The surface that this nanobody covers on its target, a DUF3006 domain-containing protein from Alkalibacterium, consists of β-strands and the loops between them. One part is polar and rich in glutamate, while the other offers aliphatic side chains and prolines for hydrophobic packing.

The target sequence is: MYAVLEEIENNLATLVLDTKDTPIIVPVTELPQPYQKGDVFVVEKRDQQWVVVSIDRDEKQKRLNENKSKRERLLKRSRRNESDS

The starting nanobody is: QVQLVESGGGLVQPGGSLRLSCAASGFTFSNSYMNWYRQVPGQGLEWVTSILSSGRTFYADSVKGRFTVSRDNPKSTVSLQMNSLKPEDTGVYYCMAILPGDTLERHWGQGTQVTVSS

Here is the predicted structure of the unmutated complex.
Amino acid sequence: MYAVLEEIENNLATLVLDTKDTPIIVPVTELPQPYQKGDVFVVEKRDQQWVVVSIDRDEKQKRLNENKSKRERLLKRSRRNESDS
Amino acid sequence: QVQLVESGGGLVQPGGSLRLSCAASGFTFSNSYMNWYRQVPGQGLEWVTSILSSGRTFYADSVKGRFTVSRDNPKSTVSLQMNSLKPEDTGVYYCMAILPGDTLERHWGQGTQVTVSS
């Protein structure tokens, strides 16, 4: 499962699951370094506890590229609409 | 010693409201992350809501729009306002604190019974 690092406070990290508004609280010492807010992590639930498995920098970049492409398509559609008027 | 004491449970009809409270002592409350869980008959322990030390809140999908968590740091209390209650909300509600540190430190209250029945 993917989760995003959204807050770091008091040596605790809050990761939020992609599929739910569910916080995963871990000590920052359990995060692969370097880390920053917005980083995408692979997490697994083991023995009723969430474990941070890895950071996925490619998935973060993929999401950033998808957002750029979506915005570019919206801007292009707006220009076509102006042209038709 | 860390203590968490829940109160405010009771019997209420469907559509009714209850307000739960959790009184905390024995730690620096303002730095803690506070949580509500419930034990629902026929289901395991279920996460309901969290409120971080920053005041940011999170809710299970089943309670969004109906429940509101809040904290009062000067009084070392966390509260859960439960509106539009349904029979499936019946259970024992537990307050849980996560204290800051290099390892997770979790502390649980004793629970308070909430019964939603006509």
């Amino acid at each position: 499962m993917y989760a995003v690092l959204e807050e770091i406070e008091n040596n605790l990290a809050t990761l939020v699951l992609d599929t739910k508004d569910t916080p995963i609280i871990v000590p920052v010492t359990e995060l692969p370094q370097p880390y920053q807010k917005g980083d995408v992590f692979v997490v697994e639930k083991r023995d009723q506890q969430w474990v941070v498995v890895s950071i996925d920098r490619d998935e973060k970049q993929k999401r950033l590229n998808e957002n750029k492409s979506k915005r570019e398509r919206l801007l292009k559609r707006s220009r076509r609409n102006e042209s038709d008027s | 010693q860390v203590q968490l004491v829940e109160s405010g449970g009771g019997l209420v009809q469907p559509g009714g409201s209850l307000r739960l409270s959790c009184a905390a002592s024995g730690f620096t409350f303002s730095n803690s992350y506070m949580n509500w869980y419930r034990q629902v008959p026929g289901q395991g322990l279920e996460w309901v809501t969290s409120i971080l030390s920053s005041g940011r809140t999170f809710y299970a999908d089943s309670v969004k729009g109906r429940f509101t968590v809040s904290r009062d740091n000067p009084k070392s209390t966390v509260s859960l306002q439960m509106n539009s209650l349904k029979p499936e909300d019946t259970g024992v509600y537990y307050c849980m604190a996560i204290l800051p540190g290099d390892t997770l430190e979790r502390h649980w209250g004793q629970g308070t019974q909430v019964t939603v029945s006509s």

Residues are numbered sequentially along each chain, not by an antibody scheme. None of these binders has been made or assayed, and all structures and binding effects are predictions.

On the polar side, the binder's CDR2 residues Ser53, Ser54 and Arg56 meet target Glu6, Glu7, Glu9 and Asn10. On the hydrophobic side, binder Trp47, Leu52 and Phe58 cover the region around target Thr14, Val16 and Pro23, while Tyr33 in CDR1 and Ile98 and Leu104 in CDR3 gather around target Ile25. Each step mutates the baseline, the best design so far, and only an improvement is carried forward.

Following Asn31Gln, Ser54Gln, Arg56Tyr and Pro100Met, the binder is predicted to hold the target less tightly. In the baseline, positions 31 and 100 lie by target Asn10, Ser54 hydrogen-bonds to target Glu7, and Arg56 forms salt bridges with target Glu6 and Glu7. The variant cannot be placed reliably, but losing the positive charge is a plausible cost.

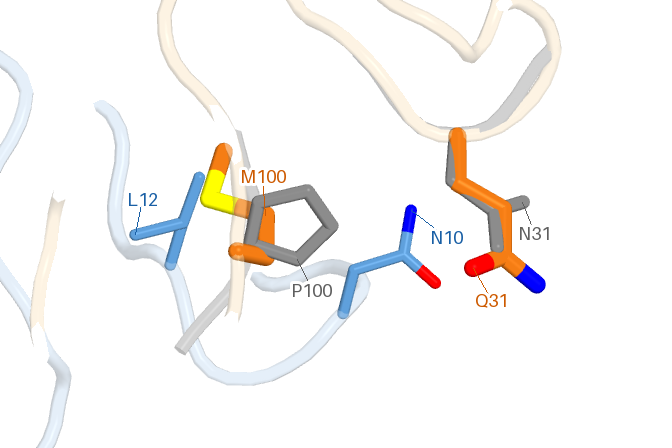
Pro100Met and Asn31Gln are overlaid on the baseline pose, with old side chains gray, new ones orange, and target Asn10 and Leu12 blue. Each close-up shows one of several predicted models, with close polar atoms joined by dashes; the description keeps to bonds found in a majority of the models.

Checked in silico, Arg56Asn, Tyr59Val, Ile98Leu and Leu99Asn look like a large downgrade. Binder Tyr59 and Leu99 only graze the target, so suspicion falls on Arg56 and on Ile98, which rests against target Ile25. No dependable structure emerges, although a short, neutral asparagine could not reproduce the arginine's salt bridges.

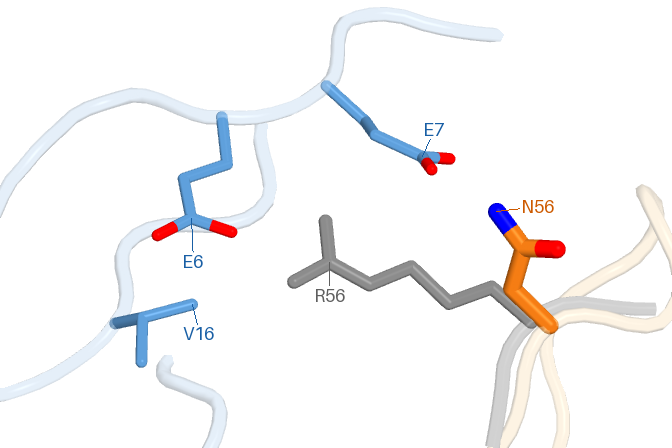
Arg56Asn is overlaid on the baseline pose beside target Glu6, Glu7 and Val16.

Once Leu52Ile and Phe58Leu are introduced, the nanobody becomes a far weaker binder in the model. Leu52 normally lies on target Thr14, and Phe58 spreads across target Thr14, Val16, Asp21 and Pro23. Both mutations preserve hydrophobicity, yet the binding mode becomes uncertain, suggesting that shape matters in this part of CDR2.

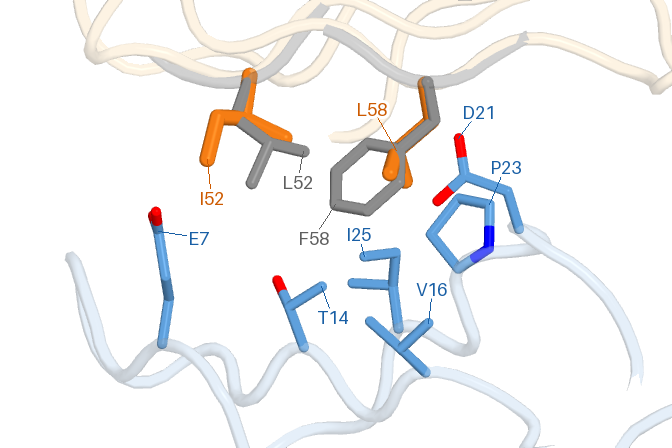
Phe58Leu and Leu52Ile are overlaid on the baseline pose near target Thr14, Val16 and Pro23.

Following Ser54Arg and Leu104Met, the binder is expected to bind more tightly, and both mutations enter the baseline. Arg54 gives up serine's hydrogen bond to target Glu7, instead lying against target Glu9 and bonding to it through the binder backbone. The flexible Met104 adds target Leu12 and Val26 to the existing Ile25 and Pro27 contacts, although binder Asp102 loses its backbone bond to target Thr29. Either positive charge near the glutamates or broader packing could account for the gain.

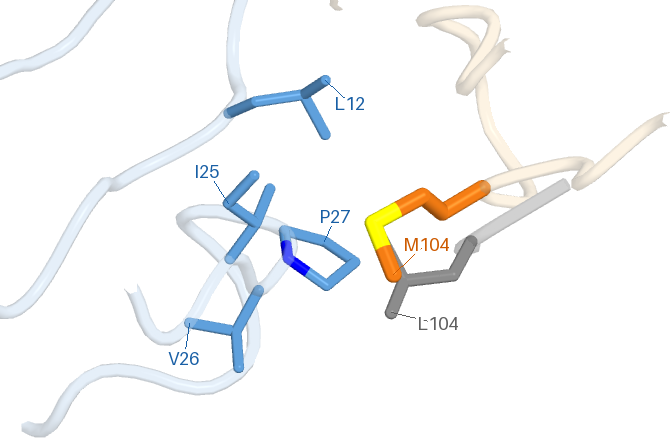
Leu104Met is shown with target Leu12, Ile25, Val26 and Pro27.

In silico, the combination of Leu52Ile, Phe58Leu, Tyr59Gly and Met104Asn appears much worse than this new baseline. It repeats the unfavorable CDR2 pair, adds a flexible glycine, and puts a polar amide where methionine covers hydrophobic target residues. Without a trustworthy model of the complex, the altered contacts remain unknown.

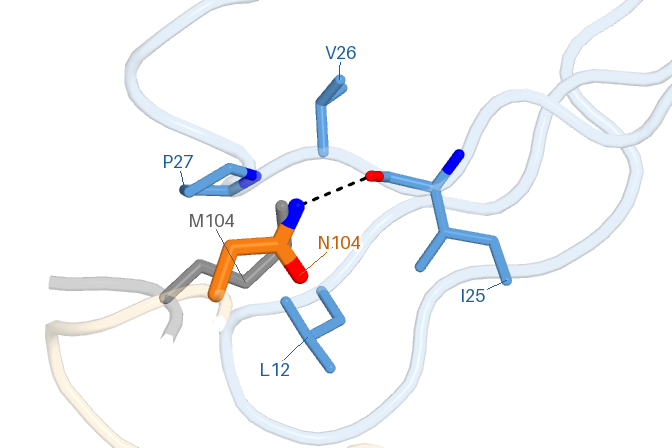
Met104Asn is shown against target Leu12, Ile25, Val26 and Pro27.

With Ser50Gly and Leu52Ala in place, predicted binding becomes far weaker. Binder Ser50 only brushes target Pro23, whereas Leu52 lies across target Glu7, Glu9 and Thr14. Trimming both side chains probably leaves CDR2 underpacked, though the resulting geometry is unresolved.

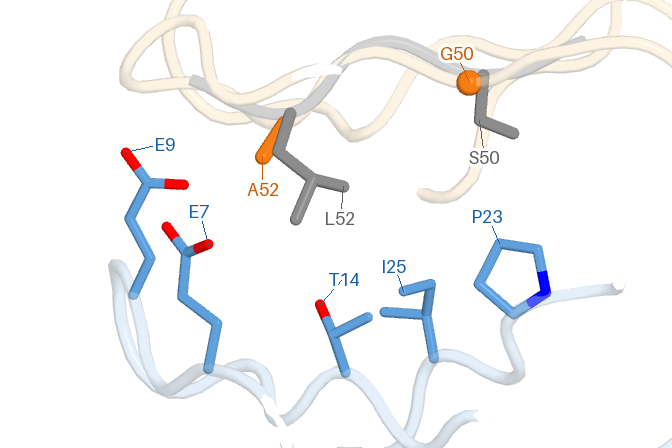
Leu52Ala and Ser50Gly appear with target Glu7, Glu9, Thr14 and Pro23.

Following Tyr33Asn and Leu52Ile, the binder is predicted to bind much less tightly. Tyr33 hydrogen-bonds to the backbone of target Glu9 and Leu12 and leans on target Ile25, but asparagine scarcely reaches the surface. The β-branched Ile52 keeps target Glu7 while losing Glu9 and Thr14. Both positions shed contacts, so neither can be blamed alone.

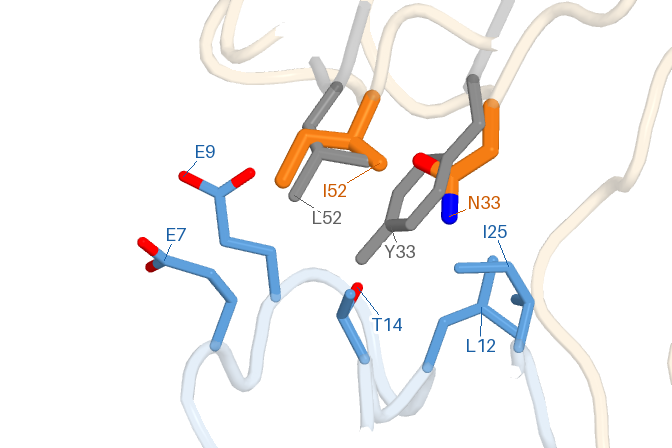
Tyr33Asn and Leu52Ile appear with target Glu7, Glu9, Leu12, Thr14 and Ile25.

By computation, Asn31Ser with Phe58Lys looks like a severe downgrade. Baseline Asn31 packs against target Asn10 and bonds to it through the binder backbone, while Phe58 covers target Thr14, Val16 and Pro23. The variant has no well-defined placement, and the cost of burying a lysine charge on that largely nonpolar patch is one likely reason.

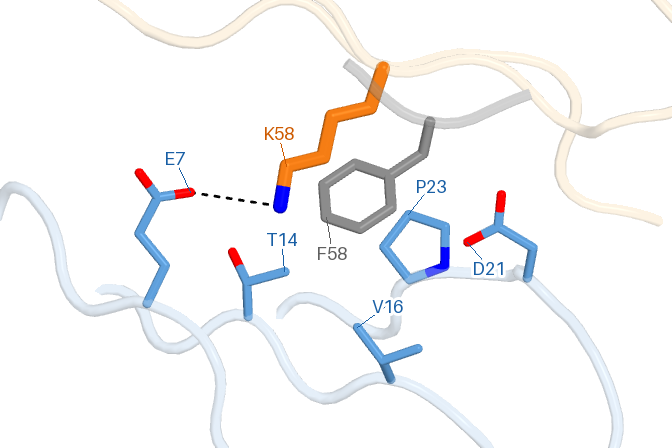
Phe58Lys is shown near target Thr14, Val16, Asp21 and Pro23.

Once Asn31Arg and Tyr33Ala are introduced, the nanobody becomes a tighter predicted binder, and both are retained. Arg31 hydrogen-bonds to target Asn10 through its side chain. Ala33 gives up the tyrosine's hydrogen bonds but still touches target Ile25. In CDR3, Ile98 gains target Leu12 and Asp102 regains target Thr29, while Met104 leaves target Leu12 and Ile25. The tyrosine is thus dispensable in this setting, perhaps because its neighbors repack.

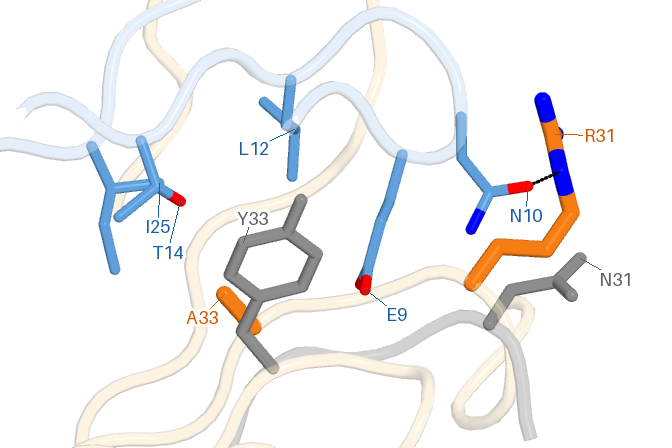
Tyr33Ala and Asn31Arg appear with target Glu9, Asn10, Leu12 and Ile25.

After Arg54Phe and Ile98Val, the binder is expected to bind far less tightly. Phe54 rests on target Glu7 and Glu9, but the backbone bonds from binder positions 53 and 54 to Glu9 disappear. Val98 preserves the contacts with target Leu12 and Ile25, which points tentatively to the uncharged ring among the glutamates as the greater problem.

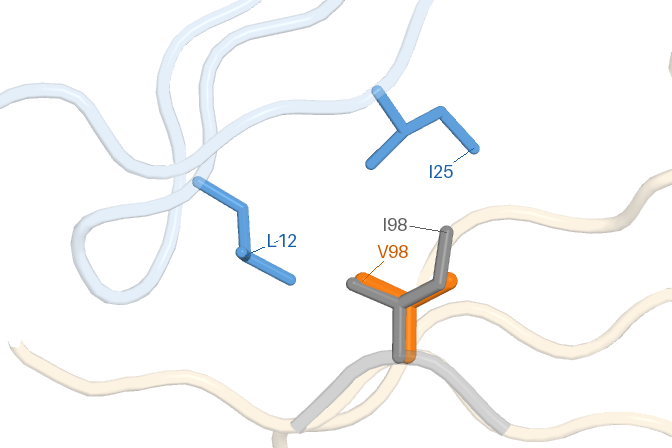
Ile98Val is shown against target Leu12 and Ile25.

Examined in silico, Phe58Gly with Arg106Asn looks like a major loss. Binder Arg106 has only a glancing contact with target Gln49, whereas glycine at 58 removes the entire ring covering target Thr14, Val16, Asp21 and Pro23. That removal is the likelier cause, although no credible complex is available to confirm it.

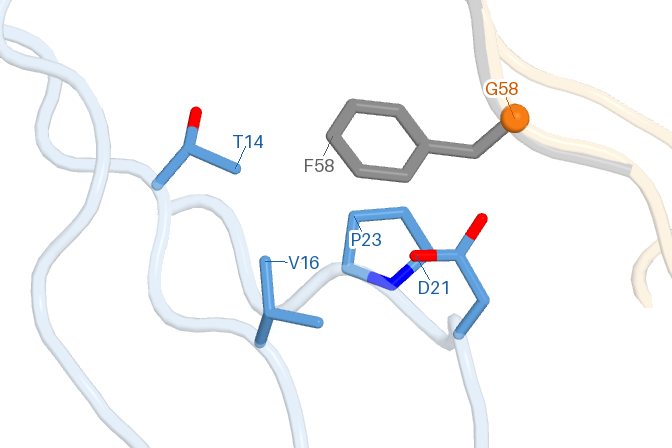
Phe58Gly is overlaid on the baseline pose with target Thr14, Val16, Asp21 and Pro23.

With Arg54Tyr, Phe58Tyr, Gly101Thr and Asp102Ala introduced, modelled binding becomes much weaker. Tyr58 keeps most of the ring's packing and adds a hydrogen bond to target Glu6, Thr101 stays peripheral, and Ala102 retains the backbone bond to target Thr29. Tyr54 loses both the charge and the backbone bond to target Glu9, again suggesting that an aromatic residue suits this position poorly.

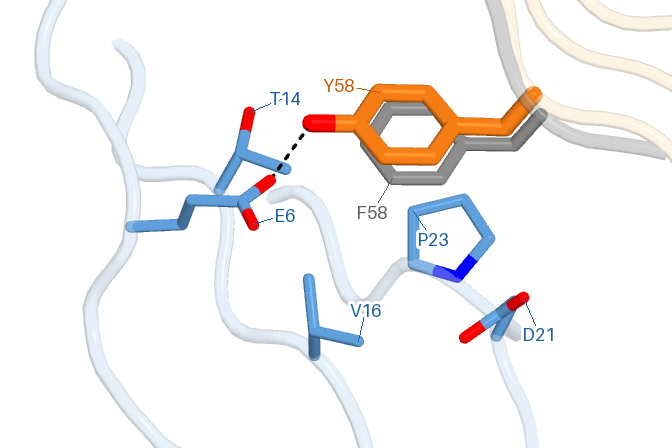
Phe58Tyr is shown with target Glu6, Thr14, Val16 and Pro23.

Following Ser30Asp and Ser50Lys, the binder is predicted to bind far less tightly. These serines only skim target Asn10 and Pro23, respectively, so lost contacts explain little, and the variant's position is uncertain. Aspartate may be repelled by the acidic surface, or lysine may be too long for the space beside target Pro23.

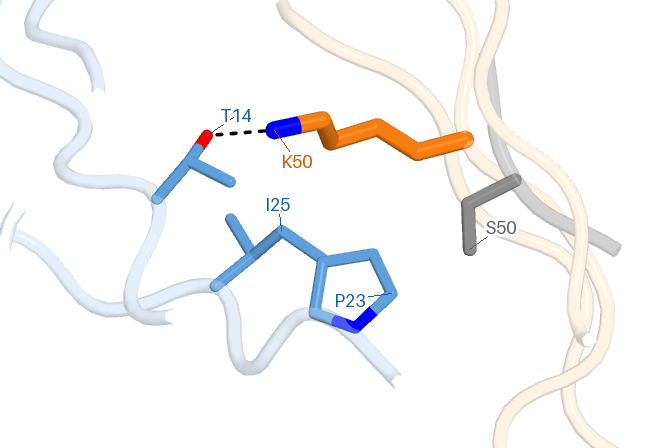
Ser50Lys is shown near target Thr14, Pro23 and Ile25.

In silico, Gly101Trp with Asp102Trp amounts to a downgrade. Neither tryptophan settles on the target, the backbone bond from position 102 to target Thr29 is lost, and binder Met104 leaves target Val26. The added bulk seems to disturb CDR3 without supplying any packing.

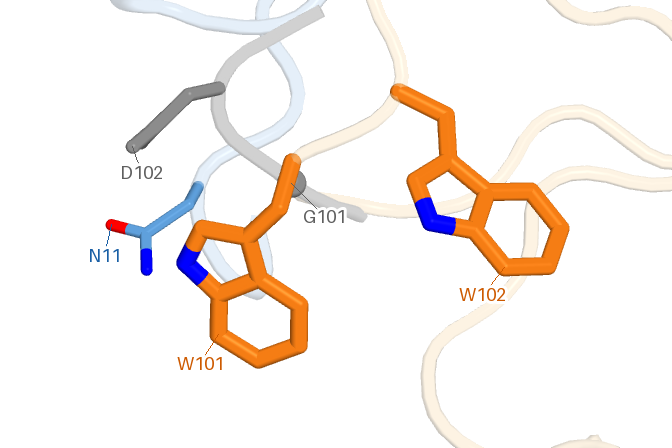
Asp102Trp and Gly101Trp appear near target Asn11, with the earlier binder overlaid on the new pose.

Once Phe58Tyr, Pro100Leu, Asp102Thr and Met104Leu are introduced, predicted binding becomes tighter, and all four pass into the baseline. Tyr58 still covers target Thr14, Val16 and Pro23 while hydrogen-bonding to target Glu6, whose backbone now also bonds to binder Arg56. Leu100 exchanges target Asn10 for Asn11 and Pro27 and keeps Leu12. These gains apparently outweigh the release of target Thr29 by Thr102 and of Val26 by Leu104. Tyr58 also occurs in an earlier unfavorable combination, so its new bond does not guarantee improvement.

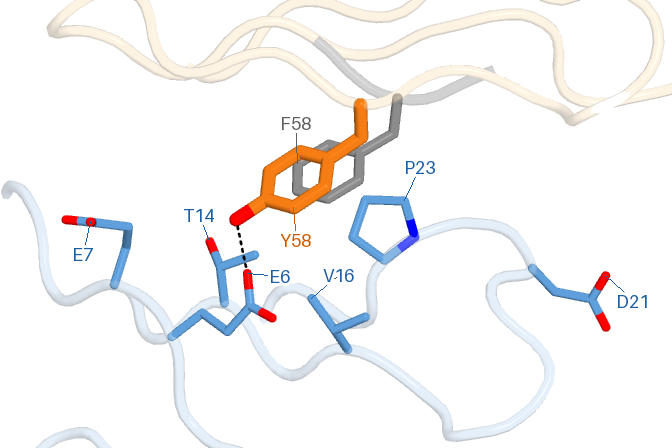
Phe58Tyr appears with target Glu6, Glu7, Thr14, Val16 and Pro23.

After Arg56Tyr and Leu104Tyr, the binder is expected to hold the target much less tightly. Tyr56 merely rests on target Glu7, giving up the salt bridges and the bond to the Glu6 backbone. Tyr104 adds target Leu12, and binder Arg54 forms salt bridges with target Glu7 and Glu9, but neither seems to replace an arginine at 56.

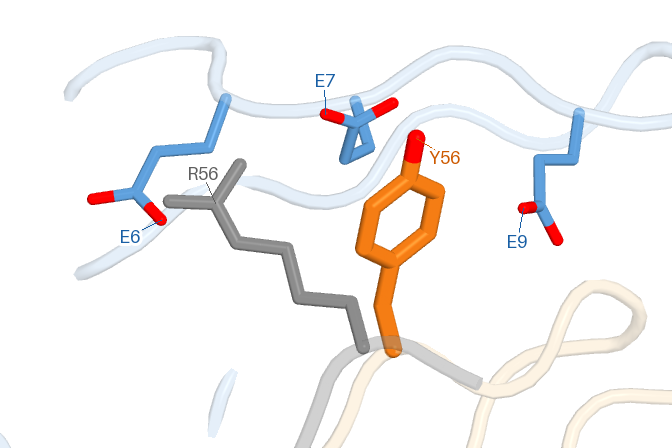
Arg56Tyr is shown beside target Glu6, Glu7 and Glu9.

Checked computationally, Leu52Ala with Ile98Trp looks like a steep downgrade. Alanine is unlikely to span target Glu7, Glu9 and Thr14 as leucine does, and tryptophan may crowd the site where Ile98 meets target Ile25. Both explanations are conjectural, since the variant finds no convincing orientation.

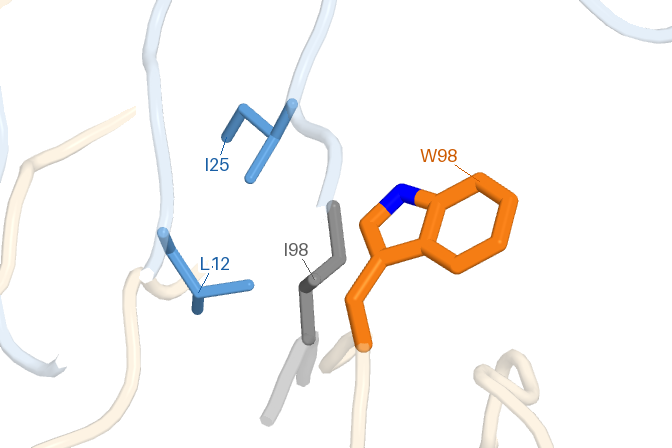
Ile98Trp is overlaid on the baseline pose beside target Leu12 and Ile25.

With Arg31Asn, Ala33Tyr, Arg54Ser and Tyr58Phe, the nanobody becomes a far weaker binder by prediction. These reversions remove the arginines facing target Asn10 and Glu9 and the hydroxyl that reaches target Glu6, and they leave no reliable pose. The remaining Leu100 and Thr102 therefore appear insufficient without the CDR1 and CDR2 changes.

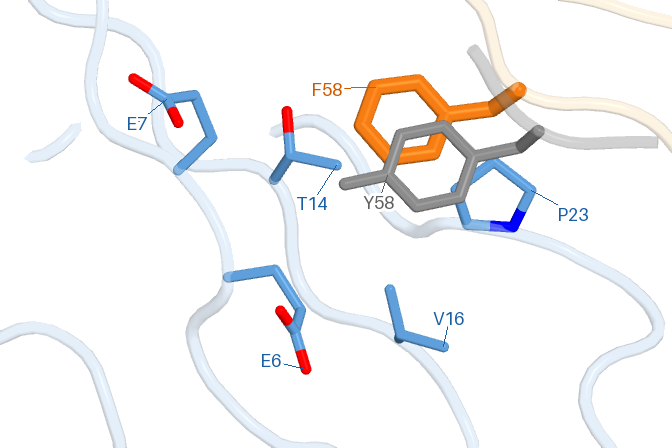
Tyr58Phe is shown with target Glu6, Thr14, Val16 and Pro23.

Following Ala33His and Leu104Ile, the binder is predicted to bind about as tightly as the baseline, which stays unchanged. His33 packs against target Glu9 and Ile25, where alanine now makes little contact, and Ile104 adds target Leu12 and Ile25. Binder Arg106 gains a bond to the target Ile25 backbone, but Arg56 loses its packing and backbone bond at target Glu6, so the changes may cancel.

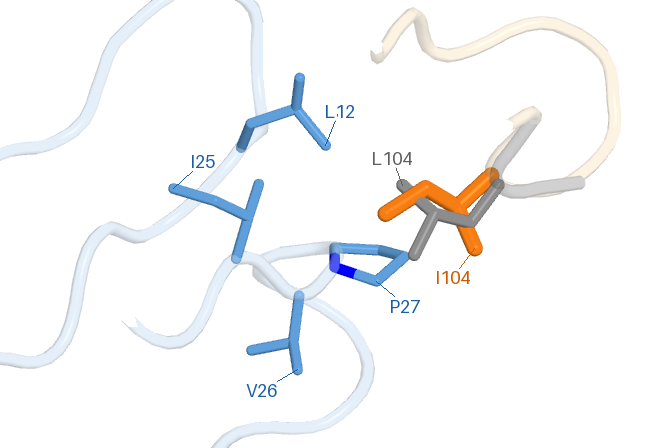
Leu104Ile is shown against target Leu12, Ile25, Val26 and Pro27.

The best design overall carries Asn31Arg, Tyr33Ala, Ser54Arg, Phe58Tyr, Pro100Leu and Asp102Thr, with position 104 back at leucine. Its interface is modelled with confidence, and it is predicted to bind far better than the starting nanobody.

Its sequence is: QVQLVESGGGLVQPGGSLRLSCAASGFTFSRSAMNWYRQVPGQGLEWVTSILSRGRTYYADSVKGRFTVSRDNPKSTVSLQMNSLKPEDTGVYYCMAILLGTTLERHWGQGTQVTVSS

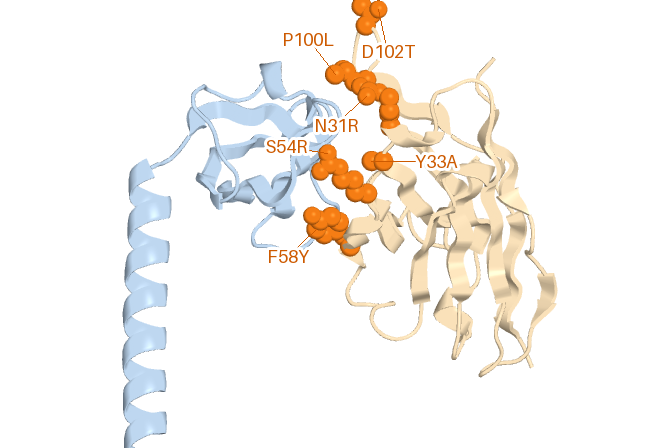
The whole final complex shows the target in pale blue, the binder in pale orange, and side chains that differ from the start as orange spheres.

The predictions favor a binder that meets the target's acidic region with positive charge and hydrogen bonds. CDR2 carries much of this interface, with Arg56 pairing with target Glu6 and Glu7 and with Ser53 and Arg54 holding target Glu9, while Arg31 in CDR1 engages target Asn10. For packing, they favor leucine at 52 and an aromatic ring at 58 over target Thr14, Val16 and Pro23, beside framework Trp47. Medium-sized hydrophobic residues at 98, 100 and 104 suit target Leu12, Ile25 and Pro27, with isoleucine preferred at 98, and position 33 can be small.

Because every step combines mutations, these individual preferences remain inferences. Taken together, the predictions argue against neutralizing binder position 56, placing an aromatic residue at 54, shrinking or reshaping Leu52, removing the ring at 58, and putting large side chains at 50, 98, 101 or 102.